Client: The target is anaphase-promoting complex subunit 10 from Wallemia, possibly a single domain of it.

Target sequence: MGKSNLSSIAQWSVSSFKEGNGLECLMDPNVDTVWQSDGPQPHLITLQFTRRVSVNQVSIYFDHALDDSYTPKTFSIRAGTYLGDLQEIRHIELNQPRGWHHFALDNETRDVSSLTKNLDDSDGLSDEAKPITAFVVQLAILTNHLNGKDSHVRGLAFFAPAE

Starting binder: SEEELVKAMAKLAPKILKLYKEIVKAAGDKEYQAMFDNLERLINALDDPTEEDYINIFRMLFNQFEQFVKKNQ

Computed backbone of the complex, before any changes:
Amino acid sequence: MGKSNLSSIAQWSVSSFKEGNGLECLMDPNVDTVWQSDGPQPHLITLQFTRRVSVNQVSIYFDHALDDSYTPKTFSIRAGTYLGDLQEIRHIELNQPRGWHHFALDNETRDVSSLTKNLDDSDGLSDEAKPITAFVVQLAILTNHLNGKDSHVRGLAFFAPAE
Amino acid sequence: SEEELVKAMAKLAPKILKLYKEIVKAAGDKEYQAMFDNLERLINALDDPTEEDYINIFRMLFNQFEQFVKKNQ
């Protein structure tokens, strides 16, 4: 990835976690560690920044084969200036995901999920593809596969454009 | 004026942060001690914060402390 990972300059928080499977397991690049929620849906992972950042991608690691009913199915990527003004940037539904999944967070409504889109990006000069700017970004897990209640996430990263 | 507000916020923010850190330390909450230390690191890395940046800093401070209070209440 030539993009700048924003993890180290963010203040991370989660809406809930099971002891032993907390935020440190999510921030760890080892995808064998897992954050597990322990509360009501939607489950929230929030990154706050002390300065406005440009963001153009989120990457999330899922493993449906291991996580079964804990595997997120539908989720929302939200951004804003504070927790009270967050707006949905993307609403995503996945089917039995495994591995890293990358989602563009620009102002276009293009579908860039790795399994459902032919990635023909030979023209990177679309003047409609602008990164979002925000003080806060958030992953909101709305539903799980198999009607599961609590969710697993094994990796999460937000990226700024390469500059 | 914006300049006067920025100067006032620049004086106030470290005092609020110090107070919150002292309260969390007195409570013995190692998790929130680490979280406020990290937030302090992030705030101190800012160069020449604007009025908007300080408003955001206060929001982060207040939100973090509110979470601490809920956990310990």

Consultant: Every structure and outcome here comes from computation, and none from measured binding.

Client: The first round makes the replacement D48Q in the binder. What happens?

Consultant: Asp48 sits in a loop and only grazes the target's Arg51. The variant is predicted to bind far more weakly. Gln48 is just as peripheral, so contacts explain little, though losing a negative charge near an arginine may matter.

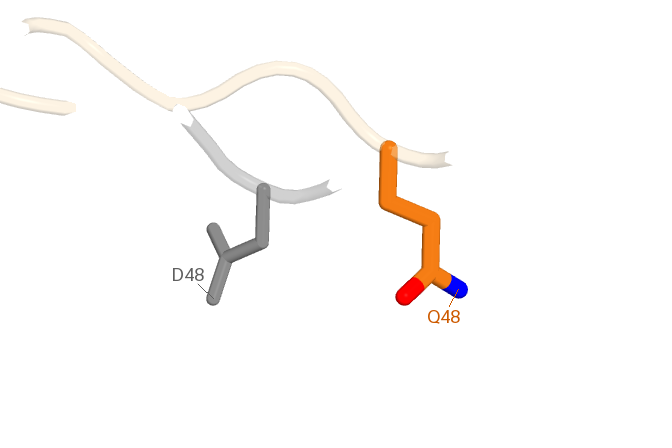
The D48Q site, with no target residue near enough to draw; close-ups show old side chains in gray, new ones in orange and target residues in blue. These views use one predicted model apiece and draw its polar contacts as dashes; a bond that most other predictions lack is treated as absent in the text.

Client: What about K15A with L46V?

Consultant: Lys15, in helix 1, has no lasting target contact, while the loop residue Leu46 rests against the target's Thr50 and Arg51. The pair is predicted to be harmless but brings no gain, so the starting design remains the incumbent. Ala15 stays clear of the target and Val46 reaches only Thr50, suggesting that leucine's extra reach is dispensable.

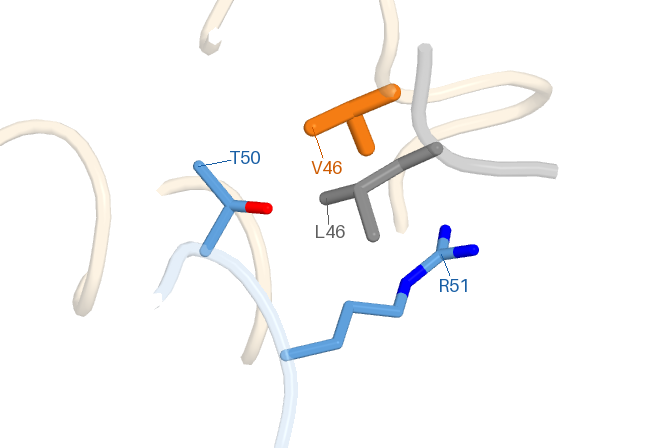
L46V beside target residues Thr50 and Arg51.

Client: And E52Q together with D53Y?

Consultant: Both are in helix 3. Glu52 forms a salt bridge with the target's Arg52 and lies against its Phe135; Asp53 pairs with its Arg51. This variant underperforms badly in silico. No reliable binding mode emerges, plausibly because the acids facing those arginines are gone, though the replacements cannot be judged separately.

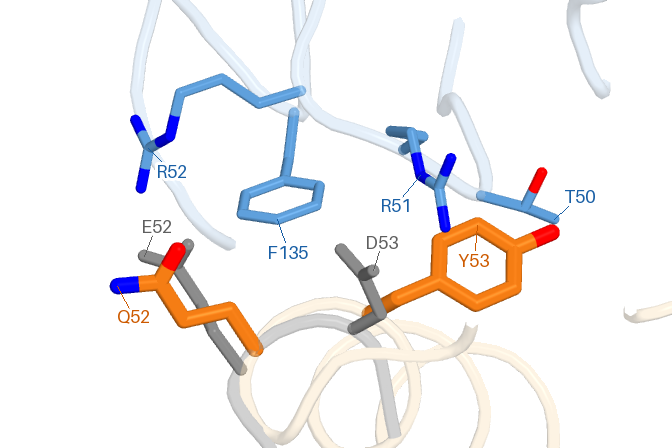
E52Q and D53Y overlaid on the incumbent's pose, with target Thr50, Arg51, Arg52 and Phe135.

Client: How does E31Q fare?

Consultant: Glu31, in helix 2, just brushes the target's Phe17. The variant is a poorer predicted binder. Gln31 settles against Phe17, but the binder's Glu52 loses touch with target Phe135. A contact gained at the edge may not pay for a shift elsewhere.

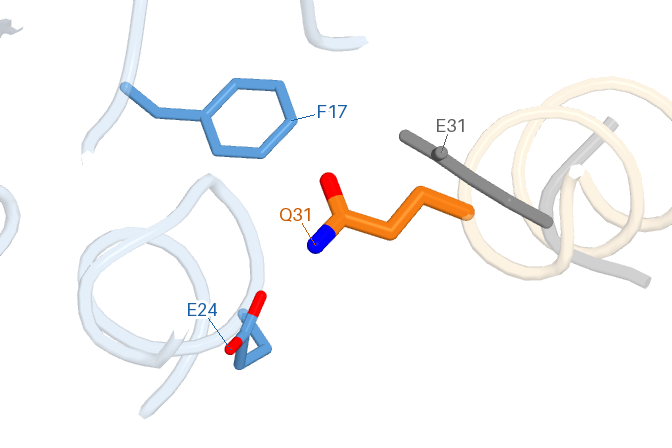
E31Q near target Phe17 and Glu24.

Client: Suppose M35I is combined with E52R.

Consultant: Met35, in helix 2, makes a backbone hydrogen bond with target Gln11, and Glu52 has its salt bridge to target Arg52. Together the replacements are predicted to be severely damaging. Ile35 keeps the hydrogen bond and adds contact with target Leu23, but the binder's new arginine faces the target's Arg52. Repulsion is the likelier culprit, although it isn't isolated.

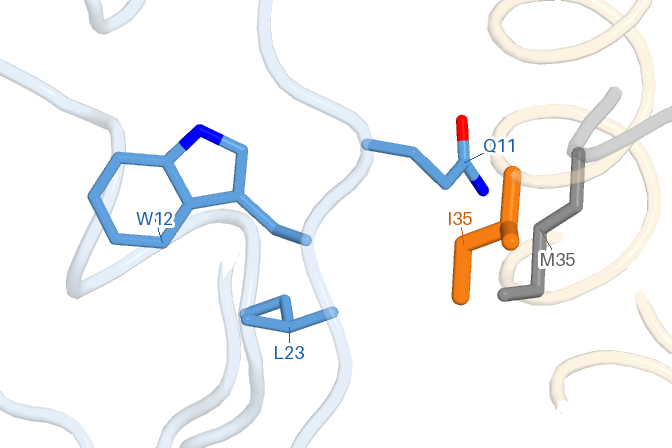
M35I with target Gln11, Trp12 and Leu23.

Client: What does R59I do?

Consultant: Arg59, in helix 3, lies against the target's Tyr82. Predicted binding is much weaker with the replacement. Ile59 hardly reaches the ring, and the binder's Arg41 loses its hydrogen bond to the backbone of target Ser8. A short, branched side chain probably covers tyrosine less well than arginine's long, flat-tipped one.

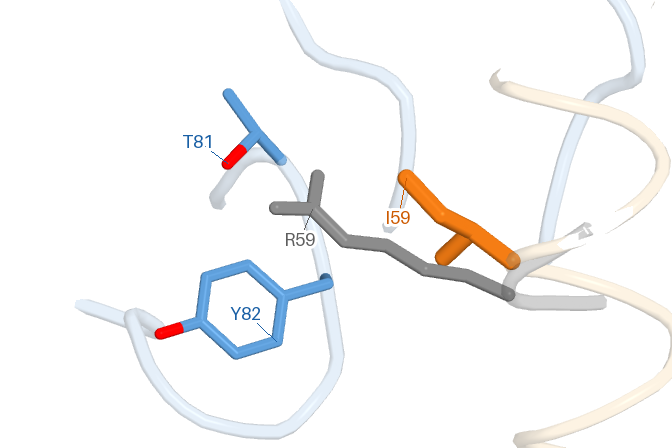
R59I beside target Thr81 and Tyr82.

Client: And N56S with R59H?

Consultant: Asn56, in helix 3, hydrogen-bonds to the backbone of target Phe49 and touches Phe135, while Arg59 covers target Tyr82. This pair outperforms the incumbent in silico and takes its place. Ser56 and His59 preserve those interactions, and the binder's Ile57 and Met60 now meet target Thr50 and Gln11, respectively. Smaller side chains doing the same jobs may let the helix sit closer, but neither can take sole credit.

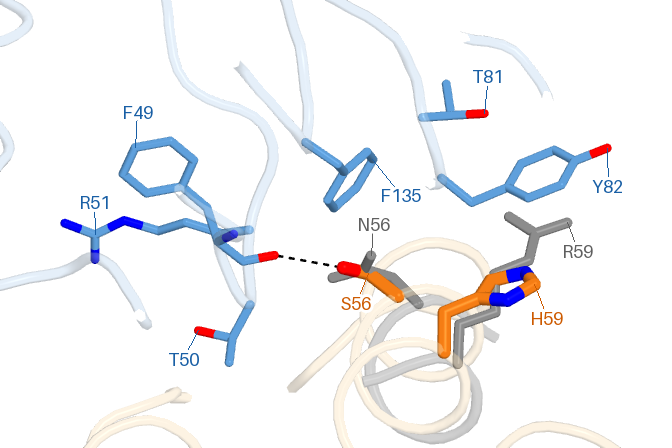
N56S and R59H among target Phe49, Thr50, Arg51, Thr81, Tyr82 and Phe135.

Client: From that incumbent, what comes of M60G?

Consultant: Met60, in helix 3, nestles among the target's Gln11, Gln48, Phe49 and Thr50. The replacement is predicted to be very harmful. The model can no longer place the binder with confidence. Glycine presumably leaves a hollow in the middle of the interface, and it also tends to destabilize helices.

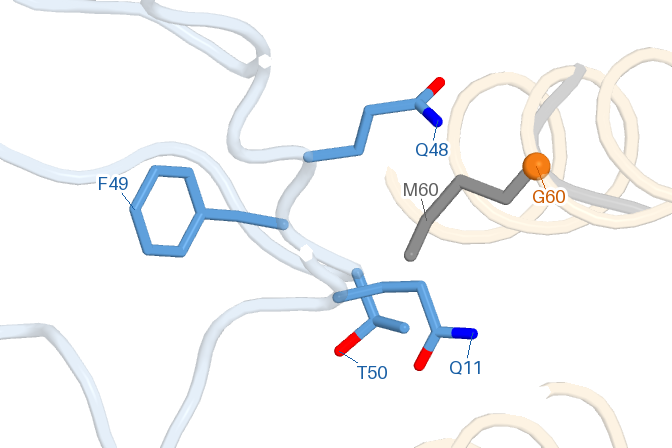
M60G overlaid on the incumbent's pose, with target Gln11, Gln48, Phe49 and Thr50.

Client: What about M35R?

Consultant: Met35 contributes its backbone hydrogen bond to target Gln11. The variant is a far poorer predicted binder. Arg35 retains that bond and touches target Ser13, while the binder's Asn63 loses a hydrogen bond to target Gln48. That distant loss may contribute, but the local contacts don't account for the drop.

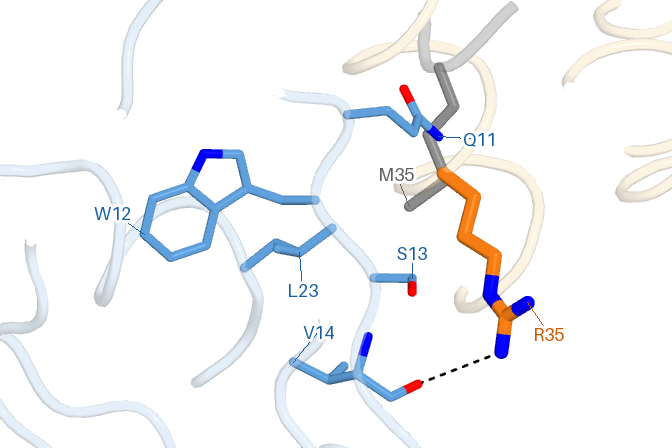
M35R with target Gln11, Trp12, Ser13, Val14 and Leu23.

Client: How do L39H and L42G fare together?

Consultant: Both are in helix 2. Leu39 only skims target Gln11 in the incumbent, whereas Leu42 lies across the target's Ile9, Ala10 and Gln11. The pair underperforms by a wide margin in silico. There is no dependable docked arrangement. Stripping away Leu42's hydrophobic surface is a plausible cause, though His39 could contribute.

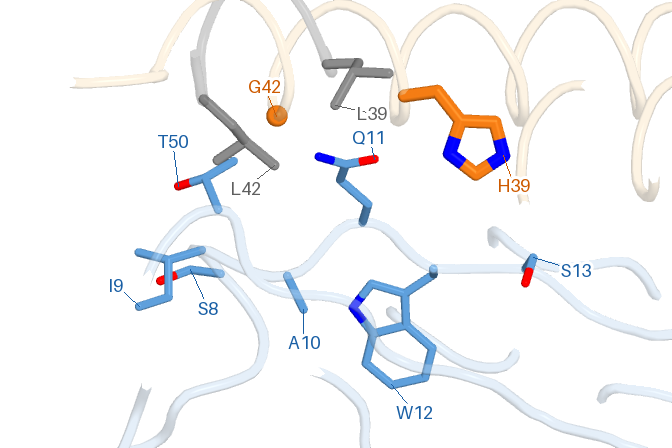
L39H and L42G facing target Ser8 through Ser13 and Thr50.

Client: What is the prediction for D53I?

Consultant: In the incumbent, Asp53 rests against target Arg51. With isoleucine, the design is predicted to bind far more weakly. Its position on the target becomes uncertain. An acid seems to suit this positively charged neighborhood, and a branched hydrocarbon offers no charge to complement it.

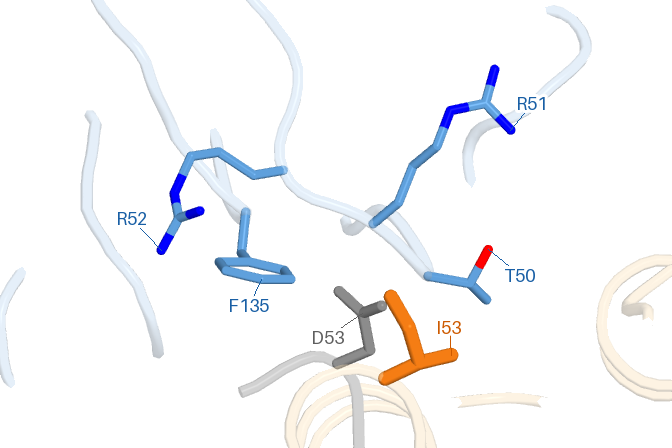
D53I near target Thr50, Arg51, Arg52 and Phe135.

Client: And S56M with H59W?

Consultant: Ser56 bonds to the backbone of target Phe49 and touches Phe135; His59 sits against target Tyr82. The combination is predicted to be highly damaging. No convincing complex forms in the model. Both side chains grow, and methionine cannot reproduce serine's hydroxyl bond, so crowding or lost bonding could be responsible.

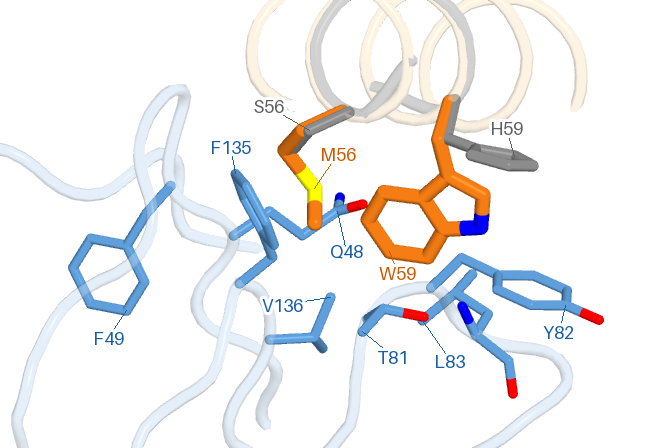
S56M and H59W overlaid on the incumbent's pose, with target residues including Phe49, Tyr82 and Phe135.

Client: What happens with I43V and E52R?

Consultant: Ile43, in helix 2, makes only glancing contact with target Thr50, and Glu52 still engages target Arg52 and Phe135. The result is a much poorer predicted binder. Its placement is unresolved. Charge reversal is again the natural suspect, since trimming isoleucine to valine is mild, but E52R has a companion here too.

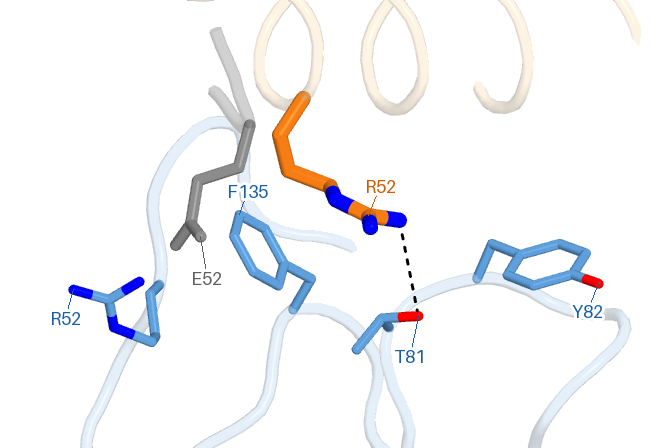
E52R with target Arg52, Thr81, Tyr82 and Phe135.

Client: How about L42Q?

Consultant: Leu42 covers the target's stretch from Ile9 to Gln11. The replacement is predicted to be very harmful. The binder finds no well-defined position. Glutamine is roughly leucine's size but polar, which suggests that this spot needs hydrophobic character as well as bulk.

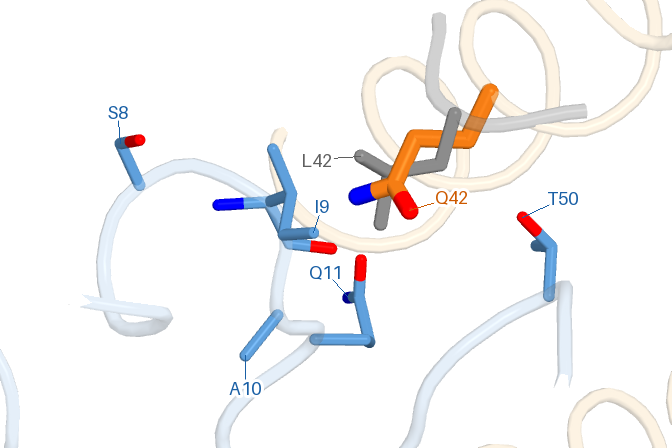
L42Q facing target Ser8, Ile9, Ala10, Gln11 and Thr50.

Client: And L46N?

Consultant: Leu46 leans from its loop onto target Thr50 and Arg51. This variant is predicted to bind more tightly and becomes the incumbent. Asn46 hydrogen-bonds to the backbone of Thr50, and the binder's Asp53 now touches that threonine too. An amide can apparently satisfy a backbone group that the side chains of leucine and valine cannot.

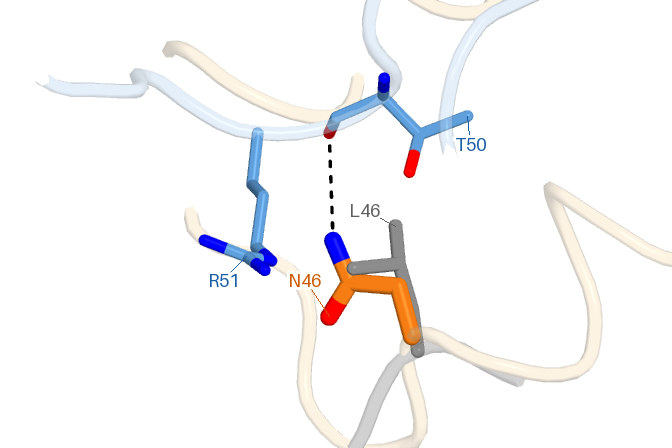
L46N beside target Thr50 and Arg51.

Client: What does E22A with M35R do to that design?

Consultant: Glu22, in helix 1, has no persistent target contact, and Met35 still bonds through its backbone to target Gln11. The pair is predicted to be tolerated, with no real change, so the incumbent stays. Ala22 remains off the interface; Arg35 keeps the Gln11 bond and adds a hydrogen bond to the backbone of target Trp12. That may offset the cost M35R showed earlier, but both Ala22 and Asn46 differ from that round, so the cause is unclear.

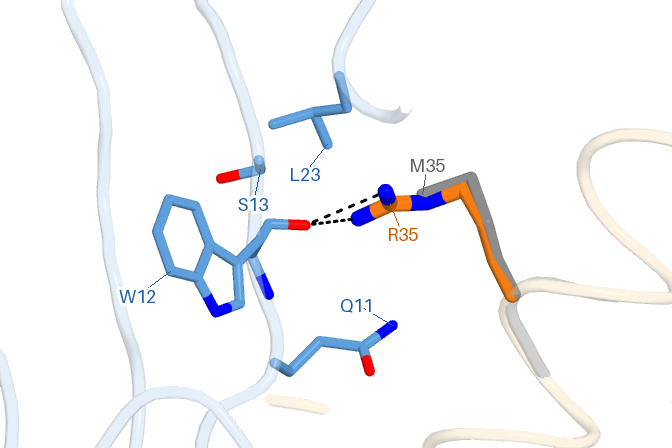
M35R with target Gln11, Trp12, Ser13 and Leu23.

Client: Which design comes out best overall?

Consultant: The one carrying L46N, N56S and R59H. It is a far better predicted binder than the start, with a confidently modelled interface.

Final sequence: SEEELVKAMAKLAPKILKLYKEIVKAAGDKEYQAMFDNLERLINANDDPTEEDYISIFHMLFNQFEQFVKKNQ

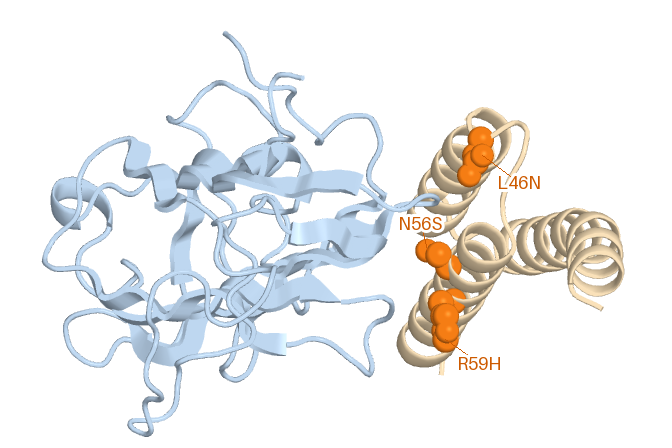
The final complex, with the target in pale blue, the binder in pale orange and side chains that differ from the start as orange spheres.

Client: So what does this target want from a binder?

Consultant: The predictions favor hydrophobic side chains at the center: the binder's Leu42 over target Ile9 to Gln11, and Met60 against target Gln48 to Thr50. Near the target's Arg51 and Arg52, they favor acids at binder positions 52 and 53, and aspartate over glutamine at 48.

Compact polar residues appear to suit the target's accessible backbone, with Asn46 bonding to target Thr50 and Ser56 to target Phe49. Alongside Ser56, His59 provides a modest, flat partner for target Tyr82. The binder's Met35 backbone, Asn38 and Gln64 bond to target Gln11, Arg41 to target Ser8, and Asn63 to target Gln48, although those last four binder residues were never varied.

The predictions disfavor glycine at 60, glutamine at 31 or 42, isoleucine at 53 or 59, and enlarging 56 and 59 together. Arginine at 52 looks damaging, though it only appears with other replacements, and arginine at 35 offers no predicted gain in either setting.